# Side-chain requirements of a helical minibinder against a flavin reductase-like protein

A binding site made largely of β-strands poses a mixed chemical problem: the binder has to cover nonpolar side chains while leaving polar groups in water or giving them hydrogen-bond partners. The target here, a bacterial flavin reductase-like domain-containing protein, presented such a site, bordered by loops, to a 69-residue minibinder. All structures and binding outcomes below were computed by a predictive model, and none was measured.

Target sequence: MPFLGRFPSGVTVVTTRGADGSDQGMTVSAFCSLSLDPPLVLICIEHSASVHEALTTAPGFVVNILAARQEQIARRFSIVDIERFEGVGFTRSSSGYAILDDILGLIECRRVALHDGGDHTIIVGEVEATRIENGTPLLYYRGGYAQLEH

Starting binder sequence: SVKKAIRRLLFRKVMQLADKQYDYMINAVLAEKSGGKEREKHEARMAELAAEIAELKKQIKVLLELENQ

Predicted starting complex, target first:
């Protein structure tokens, strides 16, 4: 099943819901595919991140793979102390997590493990659903956002 | 401790895997937009990265198993 090998790992926004029902989301560049069978992905989240508690307690999350034109979304979900979802278009996964509009693709995950890596937590997700669109990914390279021509 | 050492190594390998998969994606996009010898160059780099990625995934799976014990 090659679907994990077909999801580029550019800039992502990981979304979930807090215990209070609030939408939570954060820009994550440390995303990788781990396994095809079972279908597993990893994300690394700093302990100091505002979404850390939500991501380590919620039963699941969505990886939103950003399209090339979505630099403003990426920047928004990396800013501390703002209402990240204000003015942002999204729908909901079957589990109730935000799916951002106009993204290149998404991976819906069930959280199956946590591994503490010092000042980060490694979160293992088992893939439950994927969707990919045509387009080019948003990239983060050498400390800046970038896109490849065409 | 051994457990702390496993956790540090695991984190380092995960970051390496993310980096290599990112490079693979860059070369895949560049290969798609290229022809001739330039495409072959990107495809050769992808093959090289695929081998490194496979090894990192193997190492990470072992480390995850050890960390769970």
């Amino acid at each position: 099943m090659p679907f994990l090998g077909r999801f580029p790992s550019g800039v992502t926004v990981v979304t979930t819901r807090g215990a209070d029902g609030s939408d939570q989301g954060m820009t994550v560049s440390a995303f990788c595919s781990l396994s095809l069978d079972p279908p597993l992905v990893l994300i690394c989240i700093e302990h100091s991140a505002s979404v850390h508690e939500a991501l380590t307690t919620a039963p699941g999350f969505v990886v939103n793979i950003l399209a090339a034109r979505q630099e403003q979304i990426a920047r928004r979900f990396s800013i501390v102390d703002i209402e990240r979802f204000e003015g942002v278009g999204f729908t909901r996964s079957s589990s109730g997590y935000a799916i951002l509009d106009d993204i290149l693709g998404l991976i819906e995950c069930r959280r199956v493990a946590l591994h503490d890596g010092g000042d980060h937590t490694i979160i293992v997700g088992e893939v439950e659903a994927t969707r990919i669109e045509n387009g080019t990914p948003l990239l983060y390279y050498r400390g800046g956002y970038a896109q490849l021509e065409h | 401790s051994v457990k702390k050492a496993i956790r540090r190594l695991l984190f380092r390998k995960v970051m390496q895997l993310a980096d290599k998969q990112y490079d693979y994606m860059i070369n895949a996009v560049l290969a798609e937009k290229s022809g001739g010898k330039e495409r072959e160059k990107h495809e050769a780099r992808m093959a090289e990265l695929a081998a490194e990625i496979a090894e990192l995934k193997k190492q990470i799976k072992v480390l995850l198993e050890l960390e769970n014990q």

In the starting model, binder helix 1 ran across the site. Its L10, F11 and V14 lay against a patch formed by target L42, C44, H115, H120 and I122, and its L17 and Q21 met the strand carrying target C32. Binder residues from Y22 to K33 reached toward the target's terminal segments, while helix 2 rested on target L34, S35 and H115. Each design was made from, and compared with, the best sequence up to that point, called the baseline.

## The target's C-terminal loop and C32 strand

The K33M variant was predicted to bind far worse and was dropped. In the baseline, binder K33 on helix 1 hydrogen-bonded to the backbone of target L148 and lay against H150. Methionine has similar reach but no charge or side-chain hydrogen-bond donor. Losing the amine may have been the cost, although the variant could not be placed reliably on the target.

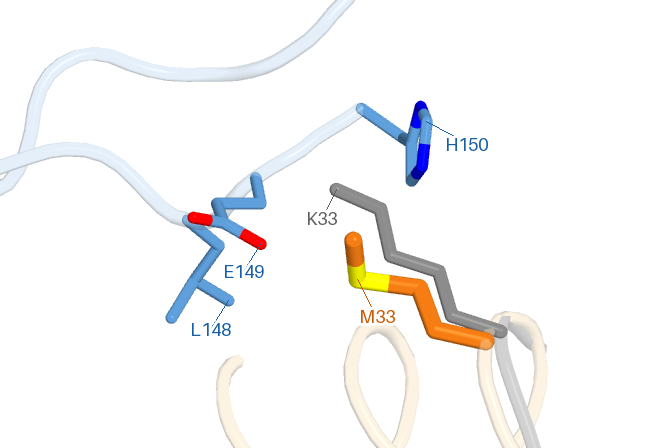
Binder edit K33M overlaid on the baseline pose, with the old side chain in gray, the new one in orange, and target L148, E149 and H150 in blue. Here and below, any dashes link polar atoms that lie close in one sampled model; a bond that most other predictions lack is treated as absent in the text.

Under the paired edits L17Y and K57F, the modelled interaction was strongly disfavoured. Binder L17 on helix 1 had touched target C32, and binder K57 on helix 2 had touched target L34. Two aromatic rings may have crowded this strand, but no dependable pose emerged, and neither edit could be blamed individually.

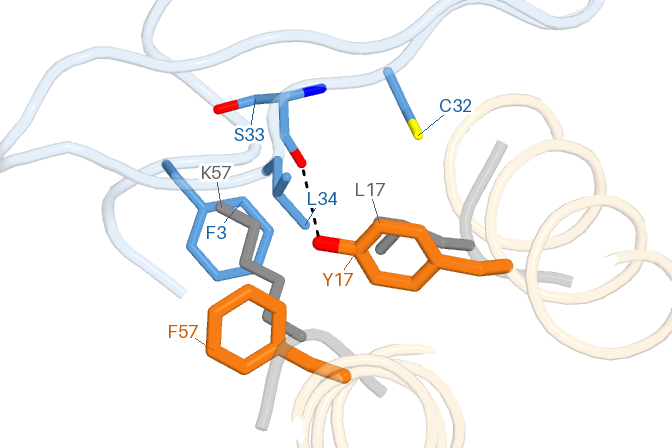
Binder edits L17Y and K57F with target F3, C32, S33 and L34.

With K33A, predicted binding weakened. Alanine is too short to reproduce the lysine's contacts with target L148 and H150, and the binder's placement became uncertain. That both a long and a short nonpolar replacement fared badly suggested a role for the charged tip of lysine.

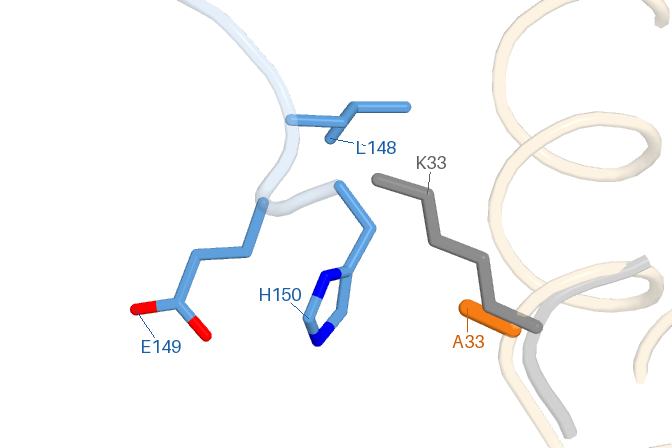
Binder edit K33A overlaid on the baseline pose, with target L148, E149 and H150.

## The H115 strand and the binder's aromatic contacts

The E67Q variant brought no predicted gain or loss and was not retained. Near the end of helix 2, binder Q67 kept the glutamate's hydrogen bond to target H115 and added one to the backbone of D116. Binder R7 also formed a salt bridge with target D116, while binder L10 lost contact with target H115. The additional polar contacts thus gave no net benefit.

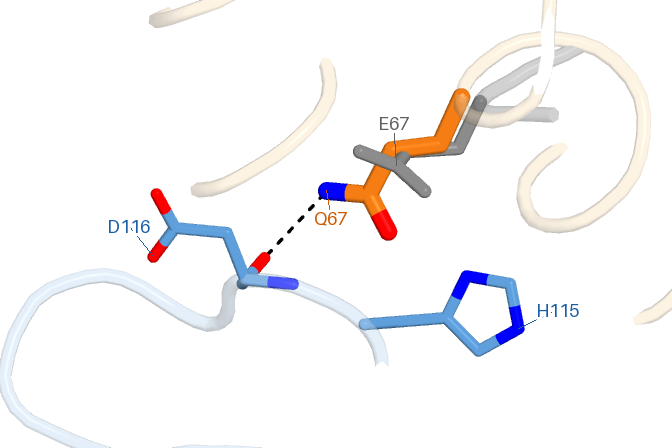
Binder edit E67Q with target H115 and D116.

Under F11Y together with L17T, the computed interaction was disfavoured. Binder F11 had rested on target C44 and H120, and binder L17 on target C32. Both edits introduced a hydroxyl in place of purely nonpolar surface, which can be costly if it is buried without a partner. The model settled on no clear arrangement, so this remained an inference about the pair.

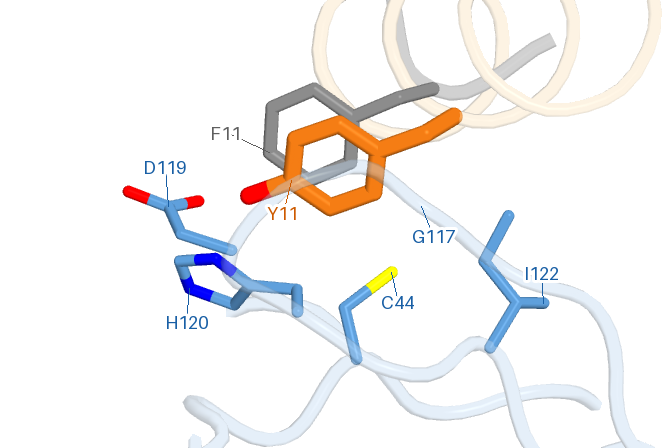
Binder edit F11Y with target C44, G117, D119, H120 and I122.

With Y22V, predicted binding weakened sharply. Binder Y22 on helix 1 had lain against target L139 and hydrogen-bonded to the backbone of Y140. The variant had no trustworthy pose, but the valine side chain cannot hydrogen-bond and its β-branching suits helices poorly, either of which could have contributed.

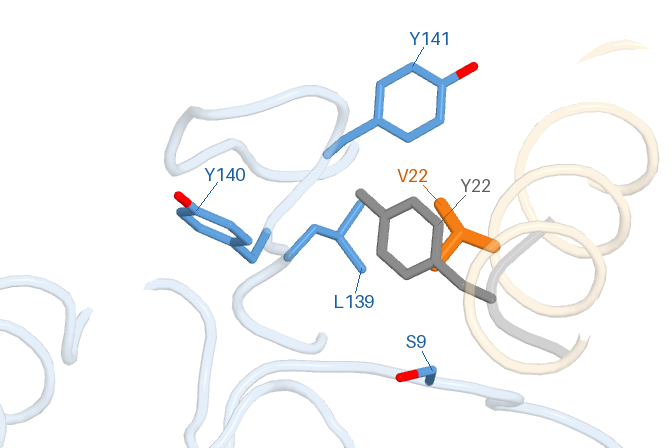
Binder edit Y22V with target S9, L139, Y140 and Y141.

The variant combining Y22V and K57L was expected to bind worse and was dropped. It again removed the side chain that bonded to target Y140, and it put leucine at the position facing target L34. The loss was smaller than with Y22V alone, hinting that leucine compensated in part, but the complex was too uncertain to show how.

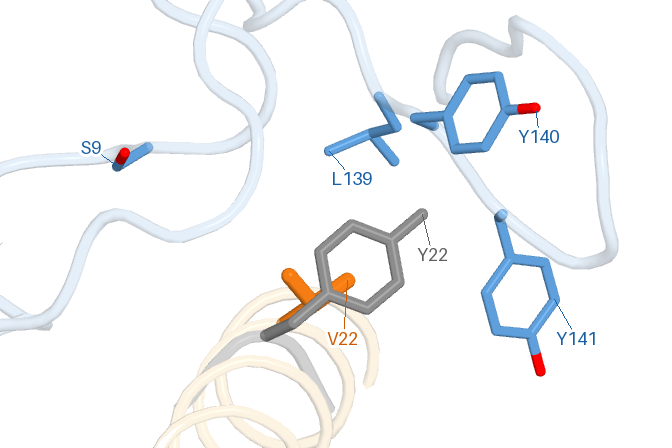
Binder edit Y22V, from the design also carrying K57L, with target S9, L139, Y140 and Y141.

## The centre of the site and its flanks

Under L17H and K33H, the predicted interaction was heavily disfavoured, and no reliable pose was found. One histidine replaced the nonpolar contact with target C32, and the other replaced the lysine that reached target L148. A shorter, mostly neutral ring is a poor mimic of lysine, in keeping with the other edits at binder position 33, though L17H may have shared the blame.

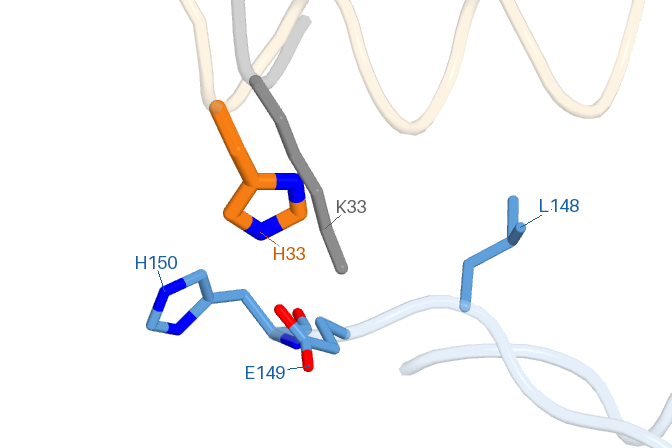
Binder edit K33H overlaid on the baseline pose, with target L148, E149 and H150.

With Q21H, modelled binding weakened. Binder Q21, midway along helix 1, had touched target C32 and hydrogen-bonded to both the backbone and the side chain of S33. A flexible amide can donate and accept at once, and a rigid imidazole probably could not match that geometry. The new contacts could not be determined.

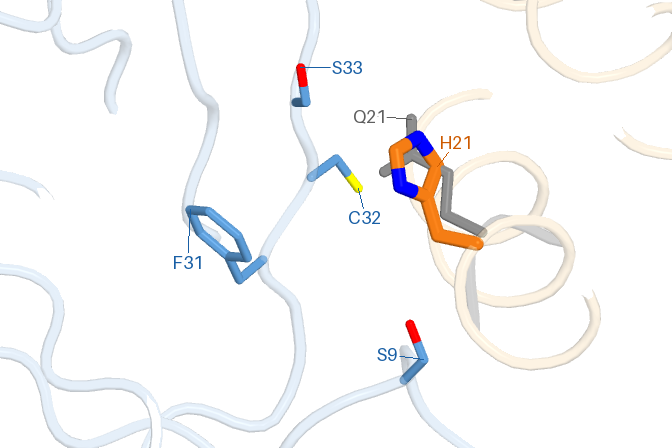
Binder edit Q21H with target S9, F31, C32 and S33.

The L64H variant was dropped, with far worse predicted binding. Binder L64 on helix 2 had lain against target H115. A histidine ring offers a flat face to nonpolar neighbours, and leucine plausibly covered it better than a second polar ring could, although the variant's position was not resolved.

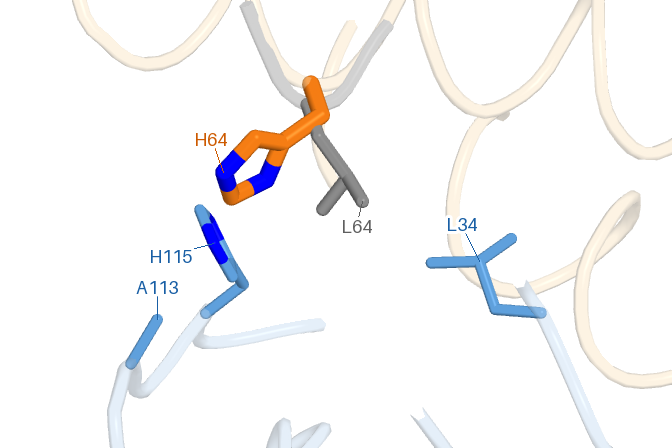
Binder edit L64H overlaid on the baseline pose, with target L34, A113 and H115.

Under A18M, computed binding was essentially unaffected, and the starting sequence remained the baseline. Binder A18 on helix 1 had only grazed the target, whereas methionine reached target A30, F31, C32, L42 and C44. The pose shifted as well. Binder F11 traded target C44 for G117 and binder K57 bonded to target S33, but binder L10 and M15 lost target I122 and A30, respectively. The larger side chain appeared to redistribute packing without improving it.

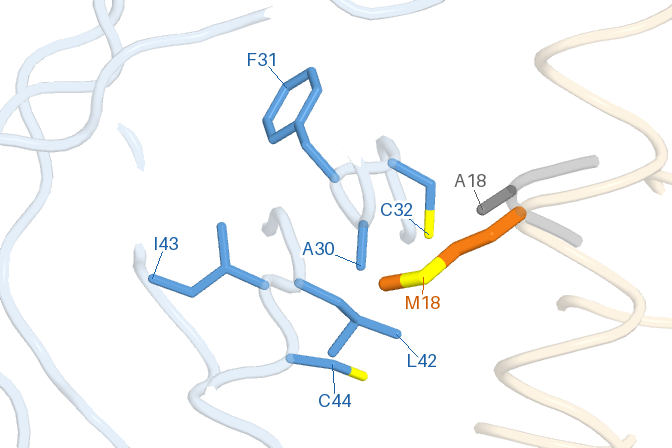
Binder edit A18M with target A30, F31, C32, L42, I43 and C44.

## The target face from H115 to I122

With E67D, predicted binding improved greatly, and this design became the baseline. Binder D67 kept the hydrogen bond to target H115 and now also packed against that residue, while binder I26 lost its contact with target L139. Aspartate is one methylene shorter than glutamate, so it may have held the same charge against the histidine more snugly and with less flexibility to give up.

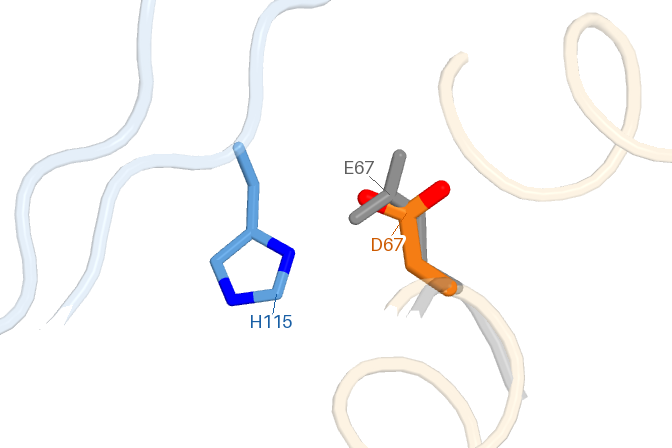
Binder edit E67D with target H115.

The D67H variant was predicted to bind far worse than this new baseline and was discarded. It replaced the carboxylate facing target H115 with a bulkier ring and yielded no credible pose. Since neutral glutamine had matched glutamate, size and geometry seemed to matter here in a way that charge alone could not explain.

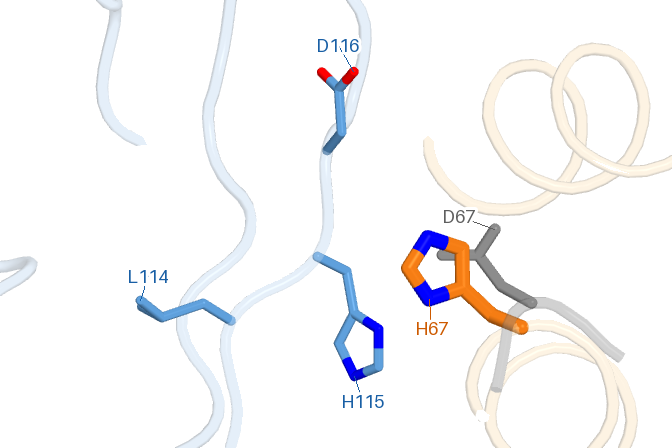
Binder edit D67H with target L114, H115 and D116.

Under R7Q, the modelled interaction was favoured, and the edit joined E67D in the baseline. Early in helix 1, binder Q7 lay against target D116 as the arginine had, and binder F11 gained a contact with target I122. The arginine had formed no salt bridge in the preceding baseline, so its charge may have contributed little, and the smaller amide perhaps let the helix settle more closely.

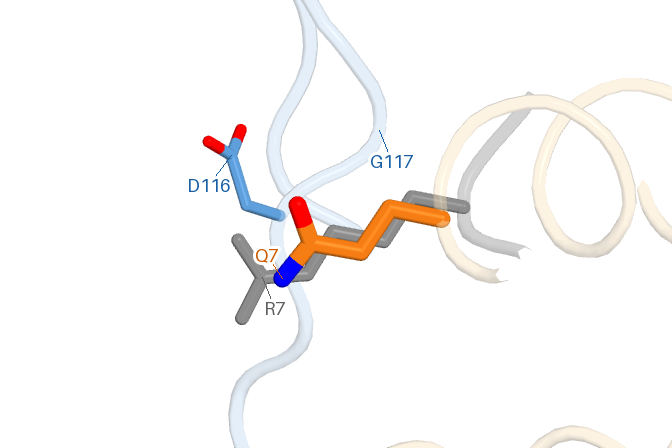
Binder edit R7Q with target D116 and G117.

With F11I, computed binding weakened. Binder I11 touched the same target residues as the phenylalanine: C44, G117, H120 and I122. Elsewhere, binder Q7 gained a hydrogen bond to the backbone of target D116, and binder V29 lost target P137. These changes did not clearly explain the result, though a flat ring may cover this patch more fully than a branched chain.

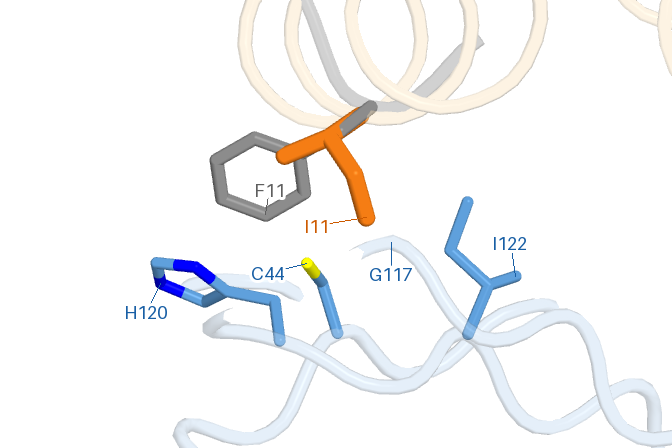
Binder edit F11I with target C44, G117, H120 and I122.

## The target's L34 patch and the approach to Y140

The K57Q variant showed neither gain nor loss in predicted binding and was set aside. Binder Q57 stayed against target L34 and added hydrogen bonds to the backbone of S33 and L34, while binder V29 lost target P137. Such bonds replace others made to water, which may be why they brought no advantage.

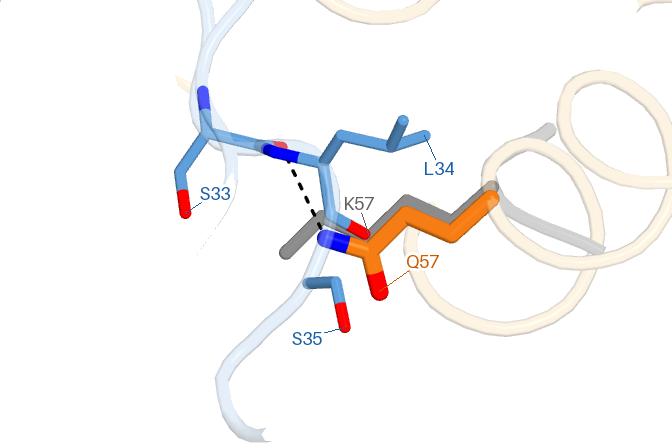
Binder edit K57Q with target S33, L34 and S35.

Under Y22N and I60V, the predicted interaction was favoured, and both edits were carried forward. Binder N22 gave up the tyrosine's packing against target G10, L139 and Y140 but preserved the hydrogen bond to the Y140 backbone. On helix 2, binder V60 still met target L34. Binder M25 gained contact with target P137, and binder K33 with target L148. Neither edit was tested alone, but the contrast with Y22V suggested that the hydrogen bond mattered more than the ring.

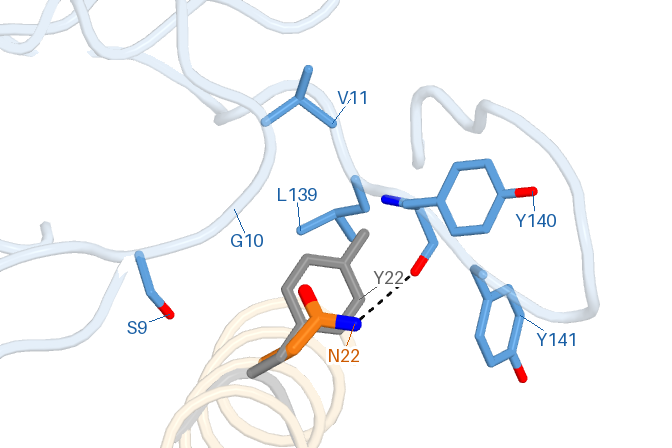
Binder edit Y22N with target S9, G10, V11, L139, Y140 and Y141.

With K61L, modelled binding held steady, and the baseline kept its lysine. Binder K61 on helix 2 had touched target L34 and S35, whereas leucine met only L34. Binder K57 gained a hydrogen bond to target S33 and binder L64 reached target V124, but binder A18 lost target A30. These changes appeared to cancel.

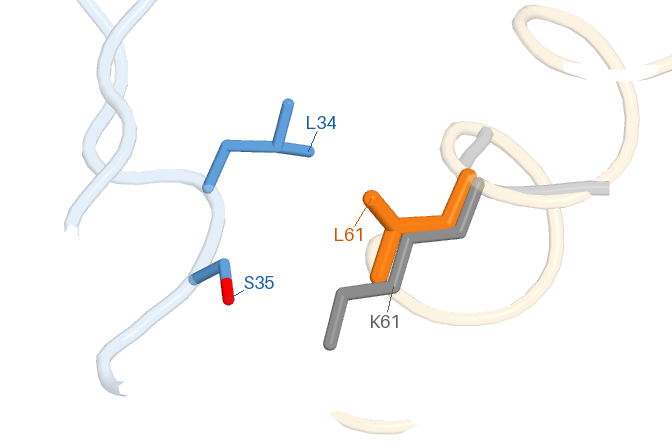
Binder edit K61L with target L34 and S35.

The E32R variant made no appreciable difference to predicted binding and was not adopted. Binder E32 on helix 1 had no persistent contact with the target, and arginine only brushed target G135, T136 and P137. The position was probably too exposed for even a charge reversal to matter.

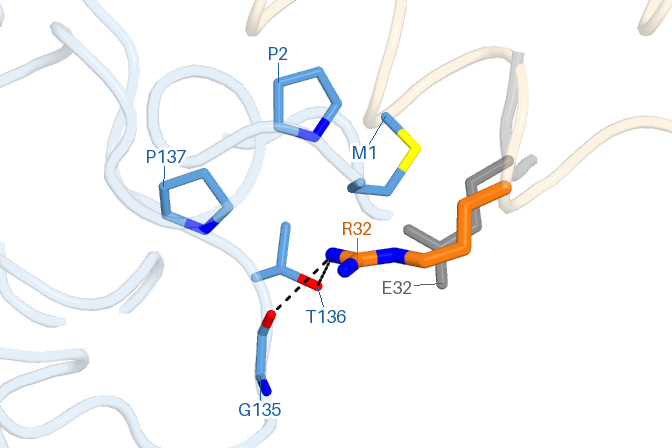
Binder edit E32R with target M1, P2, G135, T136 and P137.

## The interface as a whole

The best design carried R7Q, Y22N, I60V and E67D. It was predicted to bind far better than the starting sequence, and its interface was modelled with confidence.

Final binder sequence: SVKKAIQRLLFRKVMQLADKQNDYMINAVLAEKSGGKEREKHEARMAELAAEIAELKKQVKVLLELDNQ

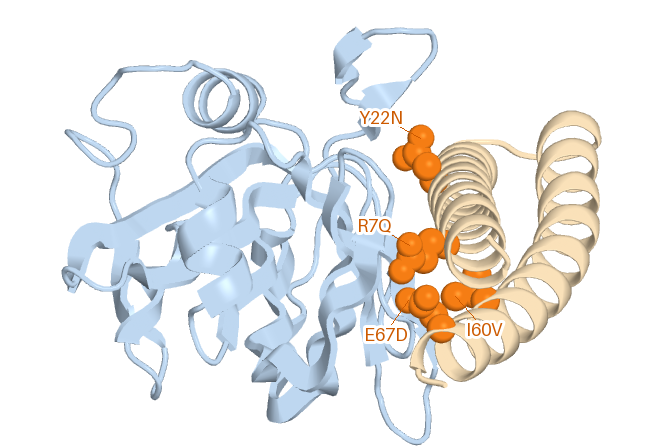
The final complex, with the target in pale blue, the binder in pale orange, and the side chains that differ from the start as orange spheres.

The predictions favoured a nonpolar stripe along helix 1, with binder L10, F11, V14 and L17 covering the target's strands and binder M25, I26, V29 and L30 covering the region around target P137, L139 and L148. Phenylalanine outperformed isoleucine at binder position 11. On helix 2, leucine at 64 suited target H115, while positions 57, 60 and 61 around target L34 tolerated some variation.

Around that packing, the predictions favoured precisely sized polar groups on the binder. The clearest was aspartate at 67 against target H115. The others were glutamine at 7 beside target D116, glutamine at 21 bonded to target S33, a side chain at 22 able to bond to the backbone of target Y140, and lysine at 33 beside target L148 and E149, even though the lysine's initial hydrogen bond was absent from the final model.

The predictions argued against histidine at binder positions 21, 64 and 67, valine at 22, and nonpolar replacements at 33. Every design that replaced binder L17 also fared worse, although each carried a second edit. Additional contacts alone, as with A18M, K57Q and E67Q, were not enough to improve predicted binding.